The target is a cytoplasmic protein from Gammaproteobacteria.

Target sequence: MAWELESLSKCLSSNANWNVSIDGDCLSITDEDGLDAYVAISGDQILVETLLFATDTVTDVAALNEQILRTHQFVPLTTVAITAIEGQSYYMAFGALSARSTEDSVLLEVETLFANVPVLLQAYAEYLN

Starting nanobody, numbered sequentially along the chain: EVQLVESGGGVVQPGGSLRLSCAASGFTLSKHVNYWYRQAAGIERELIASILGDGRTFYVDSVKGRFTISRDNSENTMYLQMNSLRAEDTGLYYCASLNLYLSDDYPLGRYWGQGTLVTVSS

The predicted pose of the binder on its target:
């Protein structure tokens, strides 16, 4: 199956707990707890991502980065990276799927990312101002 | 020395209730995210509920409204109250805890109990 933004929006809207809208070249999803995720098709990938916090709010960047590198393998289907947006750096939870992924895989990825974000925030909280 | 020990499983009639316990030793439950999983025969282990350190809870749709996860921090024990039990709830129930902290003196990753059997039969 080849995904397009509209068909992806229809797929993700099948979950009654999510509010899905098209926002330019990506989809914005808000879950029932108010967490936001963004979904985009980028070449051969579907990317699902949520910003966690800005790097300038972190008390010890080197220590947090080591914790992330040693622990992200234990958080299934979600990884953590640093990304730059408009000159500001953020920690980001994200997942990458093949653009040929099934509907079930796309739904699982988004659901799993929303479930993992609070887990990650709890684990990293001691490093935040 | 890190242990999770489940108890409270048994045989119950449809519509009945059970309360499972998960006692932790060697670490503090409230520091970590803790989980209940279940496994029916021939099926992969499935997540059914979780509780965060701040007390937030999450449930899969098949148990939402029927099961309640809770934690007693003074007893270092978490619970699963199971109401309105159905035949499809039969299975081996595991508690689990996830260590993501480098400062802890035991290995990172997900830790499992041995499981407690719940049988729902008429």
């Amino acid at each position: 199956m080849a995904w397009e933004l509209e068909s992806l929006s229809k797929c993700l809207s099948s979950n009654a707990n999510w509010n899905v809208s098209i926002d330019g070249d990506c989809l914005s999803i808000t879950d029932e707890d108010g967490l936001d995720a963004y979904v985009a098709i980028s070449g051969d990938q579907i990317l699902v991502e949520t910003l966690l916090f800005a790097t300038d709010t972190v008390t010890d960047v080197a220590a947090l980065n080591e914790q992330i590198l040693r622990t992200h393998q234990f958080v299934p289907l979600t990884t953590v990276a640093i990304t730059a947006i408009e000159g500001q750096s953020y920690y980001m939870a994200f997942g990458a799927l093949s653009a040929r992924s099934t509907e079930d895989s796309v739904l699982l990825e988004v659901e799993t990312l929303f479930a993992n974000v609070p887990v990650l925030l709890q684990a990293y909280a001691e490093y935040l101002n | 020395e890190v242990q999770l020990v489940e108890s409270g499983g048994g045989v119950v009639q449809p519509g009945g209730s059970l309360r499972l316990s998960c006692a932790a030793s060697g670490f503090t439950l409230s520091k970590h995210v803790n989980y209940w999983y279940r496994q029916a025969a021939g099926i992969e282990r499935e997540l059914i509920a979780s509780i965060l350190g701040d007390g937030r809870t999450f449930y899969v749709d098949s148990v939402k409204g029927r099961f309640t996860i809770s934690r007693d921090n003074s007893e270092n024990t978490m619970y699963l109250q199971m109401n309105s039990l159905r035949a499809e709830d039969t299975g081996l129930y595991y508690c689990a805890s996830l260590n993501l902290y480098l400062s802890d003196d035991y290995p990172l990753g997900r830790y499992w109990g041995q499981g407690t059997l719940v049988t729902v039969s008429s």

Every structure and binding outcome here is a computational prediction, not a measurement.

## Mutant 1: F58Y

Problem: Is F58Y, in the binder's CDR2, likely to harm binding?

Solution: No, it is predicted to help. F58 only grazes the target's D33 and P118. Tyrosine keeps the ring and adds a hydroxyl, but it finds no consistent partner in this model, so these contacts do not explain the gain. The mutant becomes the template, the best design so far, on which the next mutation is made.

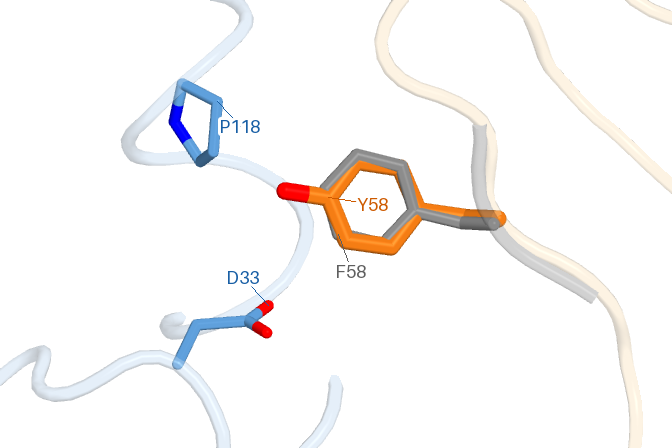
F58Y near target D33 and P118, with the old side chain gray, the new one orange and target residues blue. Only one of the repeated predictions is pictured each time, with dashes for its possible hydrogen bonds; a bond that most other predictions lack is treated as absent in the text.

## Mutant 2: Y101K

Problem: Does the CDR3 mutant Y101K lose or gain affinity relative to the template?

Solution: It loses a great deal of predicted affinity. Y101 hydrogen-bonds to the backbone of target Q122 and rests against A123, whereas the lysine mutant cannot be placed reliably on the target. A flexible, charged chain is probably a poor substitute for a ring that both packs and positions a hydroxyl. Y101 stays.

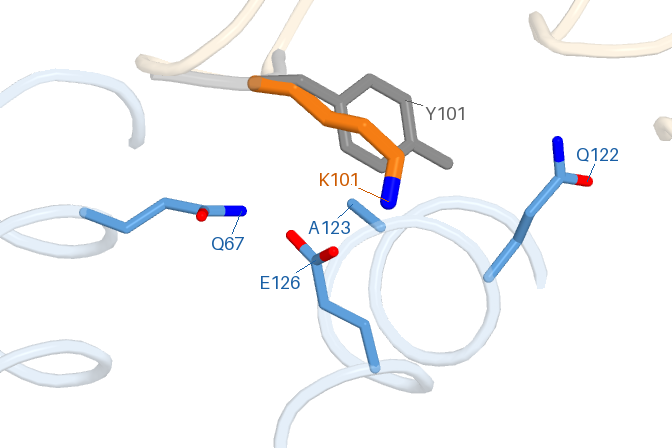
Y101K beside target Q67, Q122, A123 and E126.

## Mutant 3: V33I

Problem: Would V33I, in CDR1, strengthen the binder's grip on the target?

Solution: No, the modelled grip weakens. V33 makes a hydrophobic contact with target V119, and with isoleucine the binding arrangement becomes uncertain. Both side chains are nonpolar and branched, which suggests there is little room for the extra carbon. The template keeps valine.

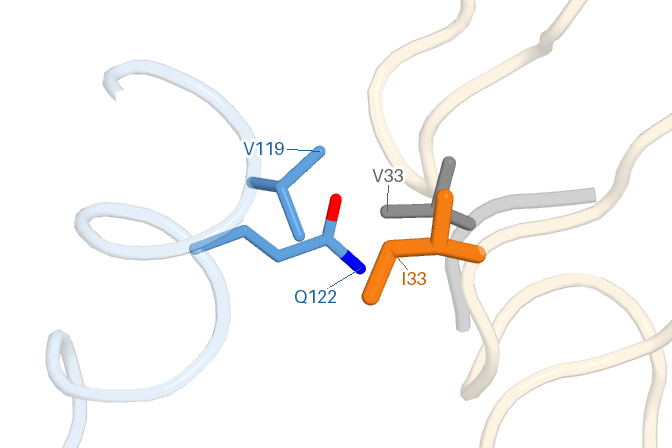
V33I with target V119 and Q122.

## Mutant 4: G53F

Problem: Is the CDR2 mutation G53F likely to be harmful to binding?

Solution: Yes, it is predicted to be very harmful. The backbone of G53 hydrogen-bonds to target Q122, while the mutant yields no dependable complex. Having no side chain, glycine may allow a close approach or a loop shape that a bulky ring prevents. G53 is retained.

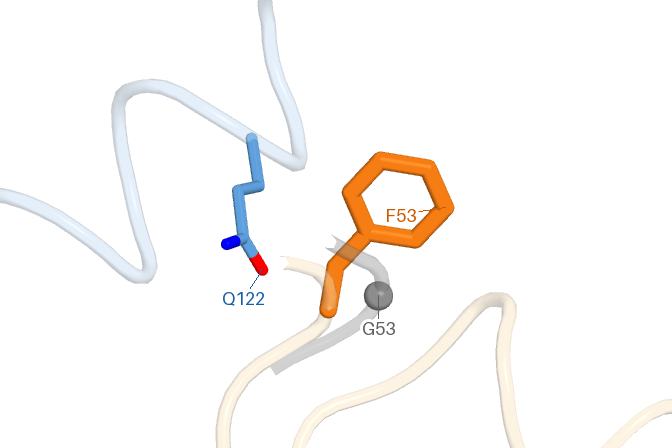
G53F next to target Q122.

## Mutant 5: L108P

Problem: Compared with the template, does L108P in CDR3 lose or gain affinity?

Solution: It gains substantially in predicted affinity. L108 lies against target R70, T71 and F74, and proline keeps only T71 and F74. The benefit may therefore come from shape: the compact ring could fit this patch more neatly, while its restricted backbone steadies the loop. L108P joins F58Y in the template.

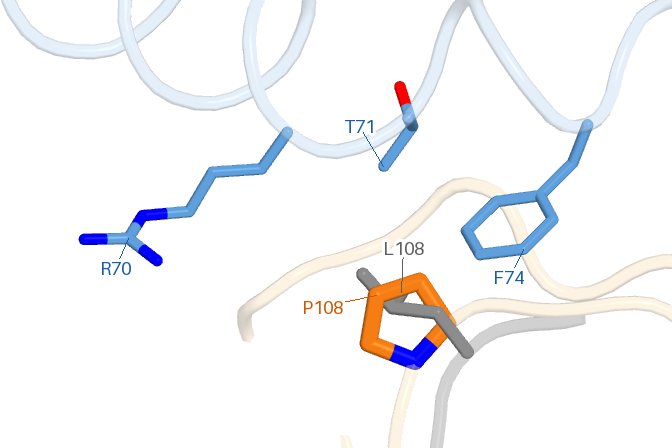
L108P alongside target R70, T71 and F74.

## Mutant 6: P108V

Problem: Would P108V, at the same CDR3 position, tighten the binder's hold?

Solution: No, the hold is expected to loosen. Valine meets target T71 and F74 just as proline does, so the contacts alone do not account for the loss. It is similarly small and nonpolar, but may leave the backbone too free. Proline stays.

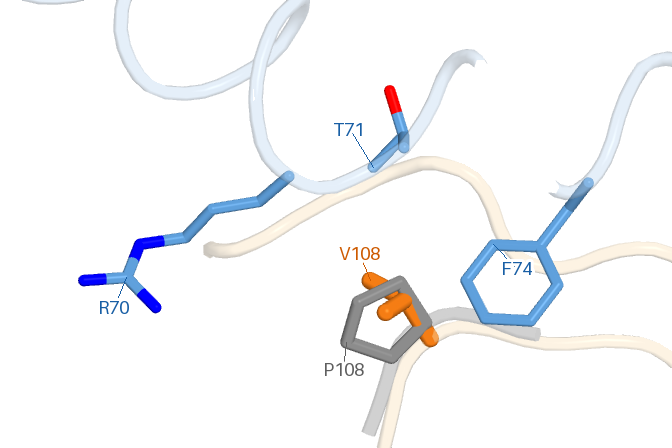
P108V with target R70, T71 and F74.

## Mutant 7: L100P

Problem: Is L100P, in CDR3, likely to damage binding?

Solution: Yes, the predicted damage is severe. L100 nestles against target T71, V75 and A123, and its backbone hydrogen-bonds to Q67. With proline, no trustworthy binding mode emerges. Proline lacks leucine's reach and has no backbone NH, so it could disturb both packing and hydrogen bonding. The template is unchanged.

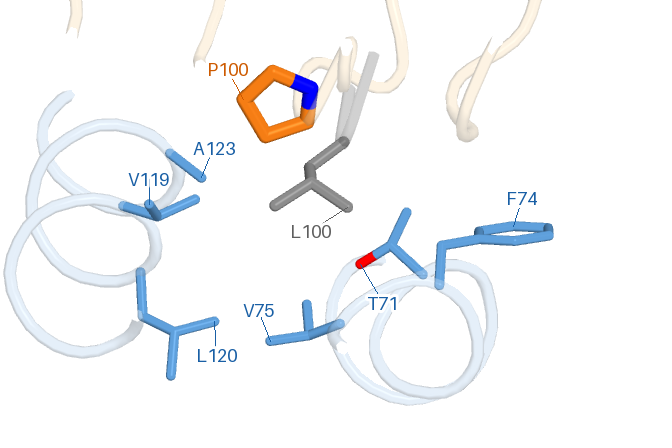
L100P among target T71, F74, V75, V119, L120 and A123.

## Mutant 8: Y101D

Problem: Could you tell whether Y101D, in CDR3, raises or lowers affinity?

Solution: It lowers predicted affinity. Tyrosine's contacts with target Q122 and A123 disappear, and the aspartate sits near target E126, where the negative charges probably repel. A hydrogen bond from binder Y58 to target E111, present in the current template's model, is also lost. Since lysine fares badly too, losing the tyrosine seems to matter whichever charge replaces it. Y101 is kept.

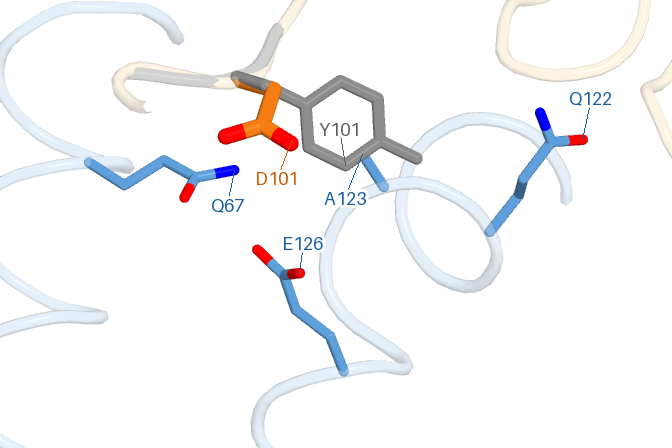
Y101D near target Q67, Q122, A123 and E126.

## Mutant 9: P108E

Problem: Would the CDR3 mutation P108E strengthen binding?

Solution: No, computed binding is far weaker. Proline sits against target T71 and F74, but the glutamate mutant has no well-defined placement. Although target R70 is nearby as a possible charge partner, putting a carboxylate by a phenyl ring and freeing the backbone probably cost more than any attraction returns. The mutation is dropped.

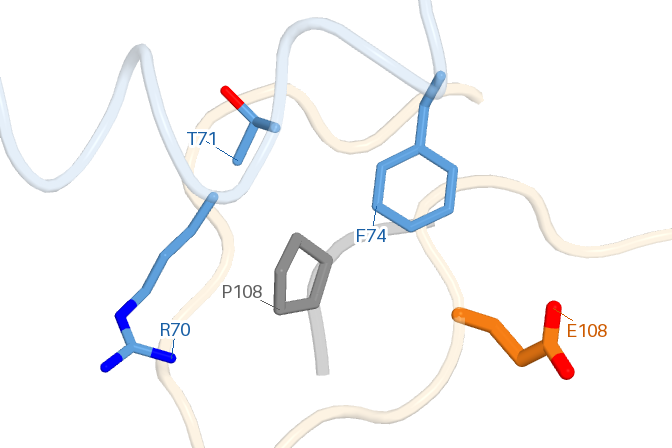
P108E laid onto the template's pose, with target R70, T71 and F74.

## Mutant 10: H32R

Problem: Is H32R, in the binder's CDR1, likely to be detrimental?

Solution: Yes, it is predicted to weaken binding. Histidine and arginine each merely brush target Q122. The mutation exchanges an aromatic ring for a long, positive side chain, but the contacts offer no explanation for the loss. It is not carried forward.

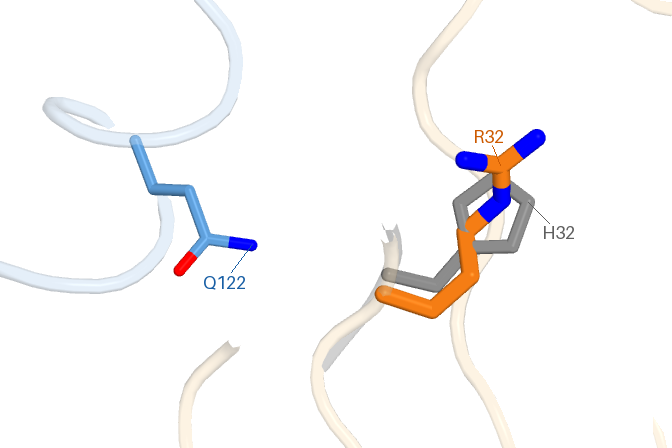
H32R beside target Q122.

## Mutant 11: L102P

Problem: Does the CDR3 mutant L102P gain or lose affinity against the template?

Solution: It loses heavily in the prediction. L102 spans E66, Q67 and R70 on a target helix, while proline reaches only Q67 and R70. Elsewhere, binder L52 picks up target Q122, and binder Y58 touches target P118 but loses its hydrogen bond to E111. The shorter side chain may cover the helix poorly and let the binder shift. L102 remains.

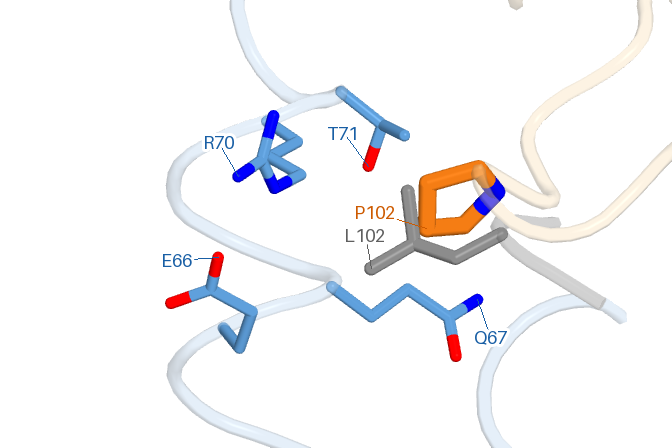
L102P against target E66, Q67, R70 and T71.

## Mutant 12: P108F

Problem: Would P108F, in CDR3, give the binder a firmer grip?

Solution: No, the predicted grip is much weaker. Proline fits against target T71 and F74, whereas the phenylalanine mutant gives no convincing complex. Stacking with F74 is conceivable, but the ring is probably too large. With the leucine, valine and glutamate results, this points to a site suited to a compact, rigid, nonpolar residue. The template keeps P108.

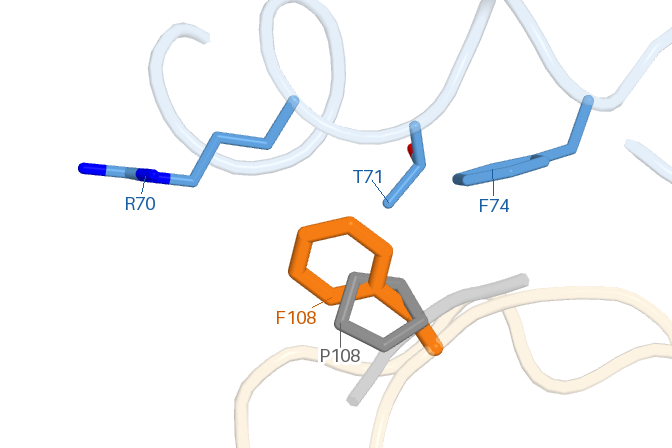
P108F near target R70, T71 and F74.

## Mutant 13: L102A

Problem: Is the CDR3 mutation L102A likely to hurt binding?

Solution: Yes, a large loss is predicted. Of leucine's target partners E66, Q67 and R70, alanine retains only R70. These polar residues have hydrocarbon stems on which a leucine can lie. Alanine does poorly without imposing proline's backbone restriction, so lost reach is a plausible cause in both mutants. Leucine stays.

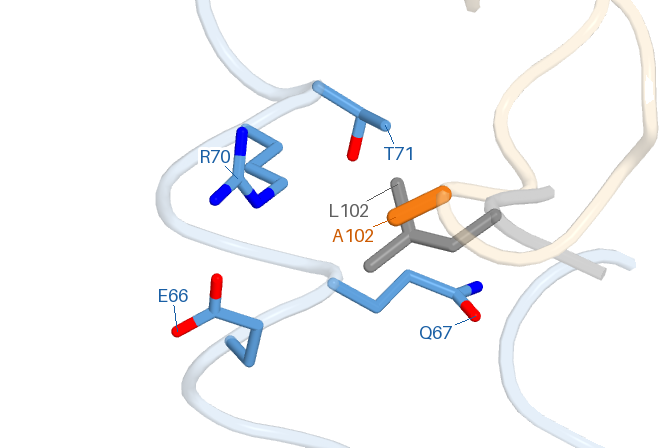
L102A with target E66, Q67, R70 and T71.

## Mutant 14: L98F

Problem: Does affinity rise or fall with L98F, near the start of CDR3?

Solution: Predicted affinity falls sharply. L98 makes only glancing contact with target F74 and V119. Phenylalanine reaches target P76, and binder R110 comes to rest on target F74. These added contacts do not explain the loss, though the larger ring might distort the base of the loop. L98 is retained.

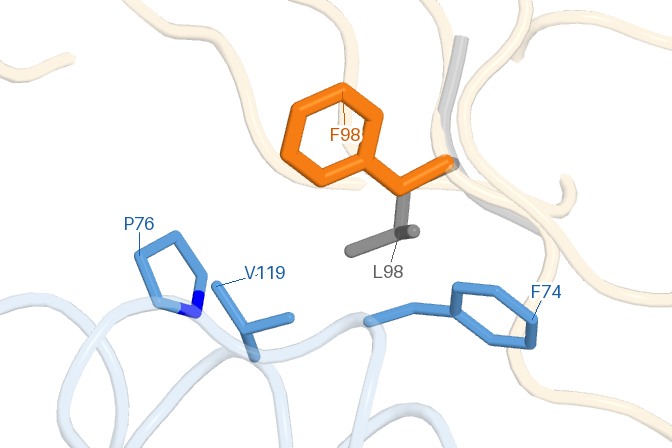
L98F beside target F74, P76 and V119.

## Mutant 15: H32W

Problem: Would H32W, in CDR1, strengthen the binder's hold on the target?

Solution: Yes, it strengthens predicted binding. Tryptophan, like histidine, only skims target Q122. The new contacts appear in CDR2, where L52 meets target V119 and R56 meets target P118. The effect may be indirect, with a broad aromatic ring settling the binder's loops in a way that arginine does not. H32W enters the template.

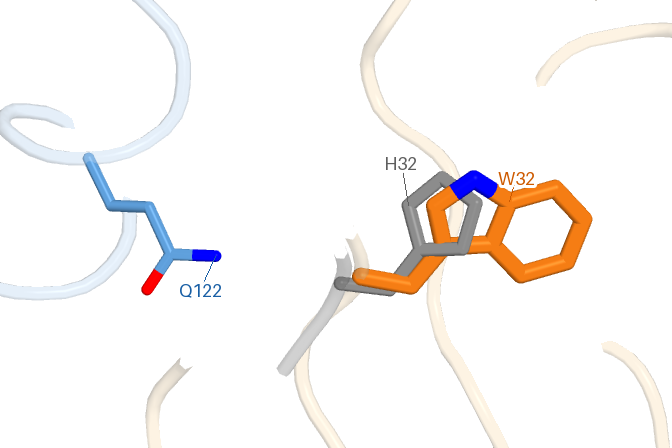
H32W next to target Q122.

## Mutant 16: L100I

Problem: Is L100I, in CDR3, likely to impair binding?

Solution: Yes, it is expected to impair binding greatly. Leucine contacts target T71, V75 and A123 and makes a backbone hydrogen bond to Q67, but the isoleucine mutant cannot be positioned with any certainty. The two residues are isomers, so shape is the likely issue: isoleucine branches closer to the backbone and may not fit the same space. L100 stays.

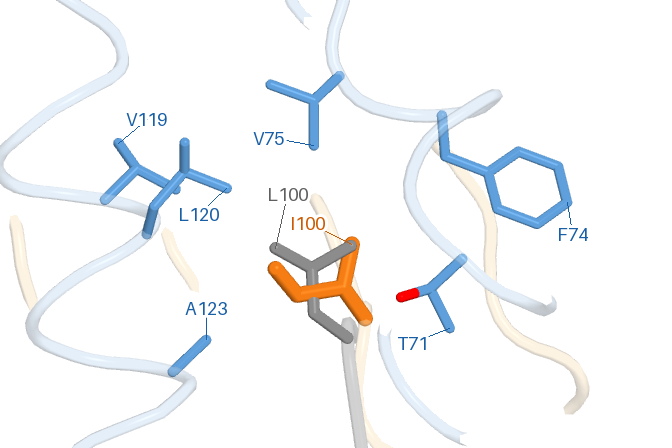
L100I among target T71, F74, V75, V119, L120 and A123.

## Mutant 17: V33T

Problem: Relative to the template, does the CDR1 mutant V33T lose or gain affinity?

Solution: It loses predicted affinity. Threonine preserves valine's contact with target V119, but the backbone hydrogen bond from binder K31 to target Q122 is lost. A new hydrogen bond from binder framework residue D61 to target N17 apparently does not compensate. Threonine has roughly valine's shape, so its hydroxyl probably suits this nonpolar contact less well than a methyl. V33 is kept.

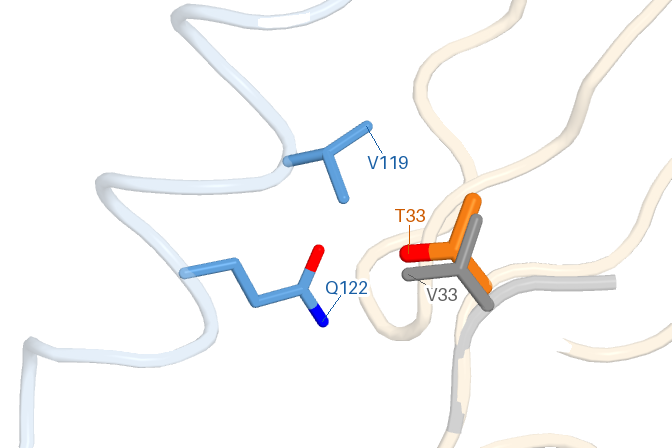
V33T with target V119 and Q122.

## What the target wants

The best design of the series carries F58Y, L108P and H32W. It is predicted to bind far better than the starting nanobody, and its interface is modelled with confidence.

Final sequence: EVQLVESGGGVVQPGGSLRLSCAASGFTLSKWVNYWYRQAAGIERELIASILGDGRTYYVDSVKGRFTISRDNSENTMYLQMNSLRAEDTGLYYCASLNLYLSDDYPPGRYWGQGTLVTVSS

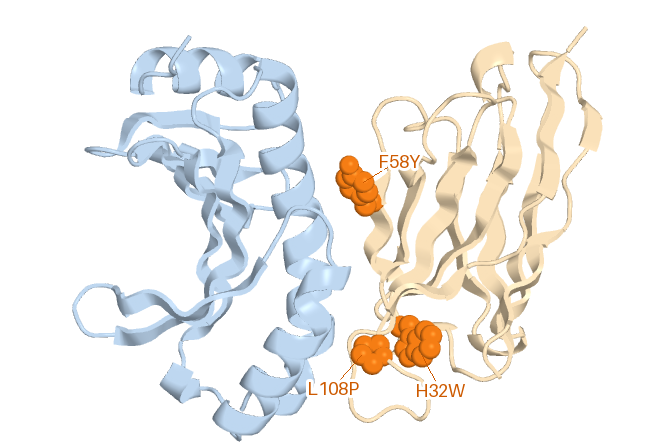
The final complex, with the target pale blue, the binder pale orange and the side chains changed by H32W, F58Y and L108P as orange spheres.

The predictions favor a CDR3 that fits closely against the target stretch from E66 to V75. Binder position 100 calls for leucine, which links target T71 and V75 to A123 while its backbone bonds to Q67. Binder position 102 needs leucine's reach across target E66, Q67 and R70, and position 108 does best with a compact proline against target T71 and F74. Binder R110 adds a hydrogen bond to the backbone of that same F74.

Along the target helix from E111 to A123, the models favor a small nonpolar valine at binder position 33, glycine at 53 and tyrosine at 101. Target Q122 is a hub, with hydrogen bonds to the backbones of binder K31 and G53 and, through its own backbone, to Y101. Tyrosine is preferred at binder position 58, which in the final model bonds to target E111 and rests on A115. Tryptophan is preferred at 32, perhaps for helping binder L52 and R56 settle on this helix. Salt bridges also join binder R56 to target D33 and binder K64 to target E32, though no mutant tests them.

In the binder, the predictions argue against charge at 101 or 108, arginine at 32, phenylalanine at 53, 98 or 108, a larger or more polar residue at 33, and a shorter one at 102. They favor proline at 108 but not at 100 or 102, and at 100 they disfavor even isoleucine. On this surface, matching the local shape appears to count for more than adding bulk or contacts.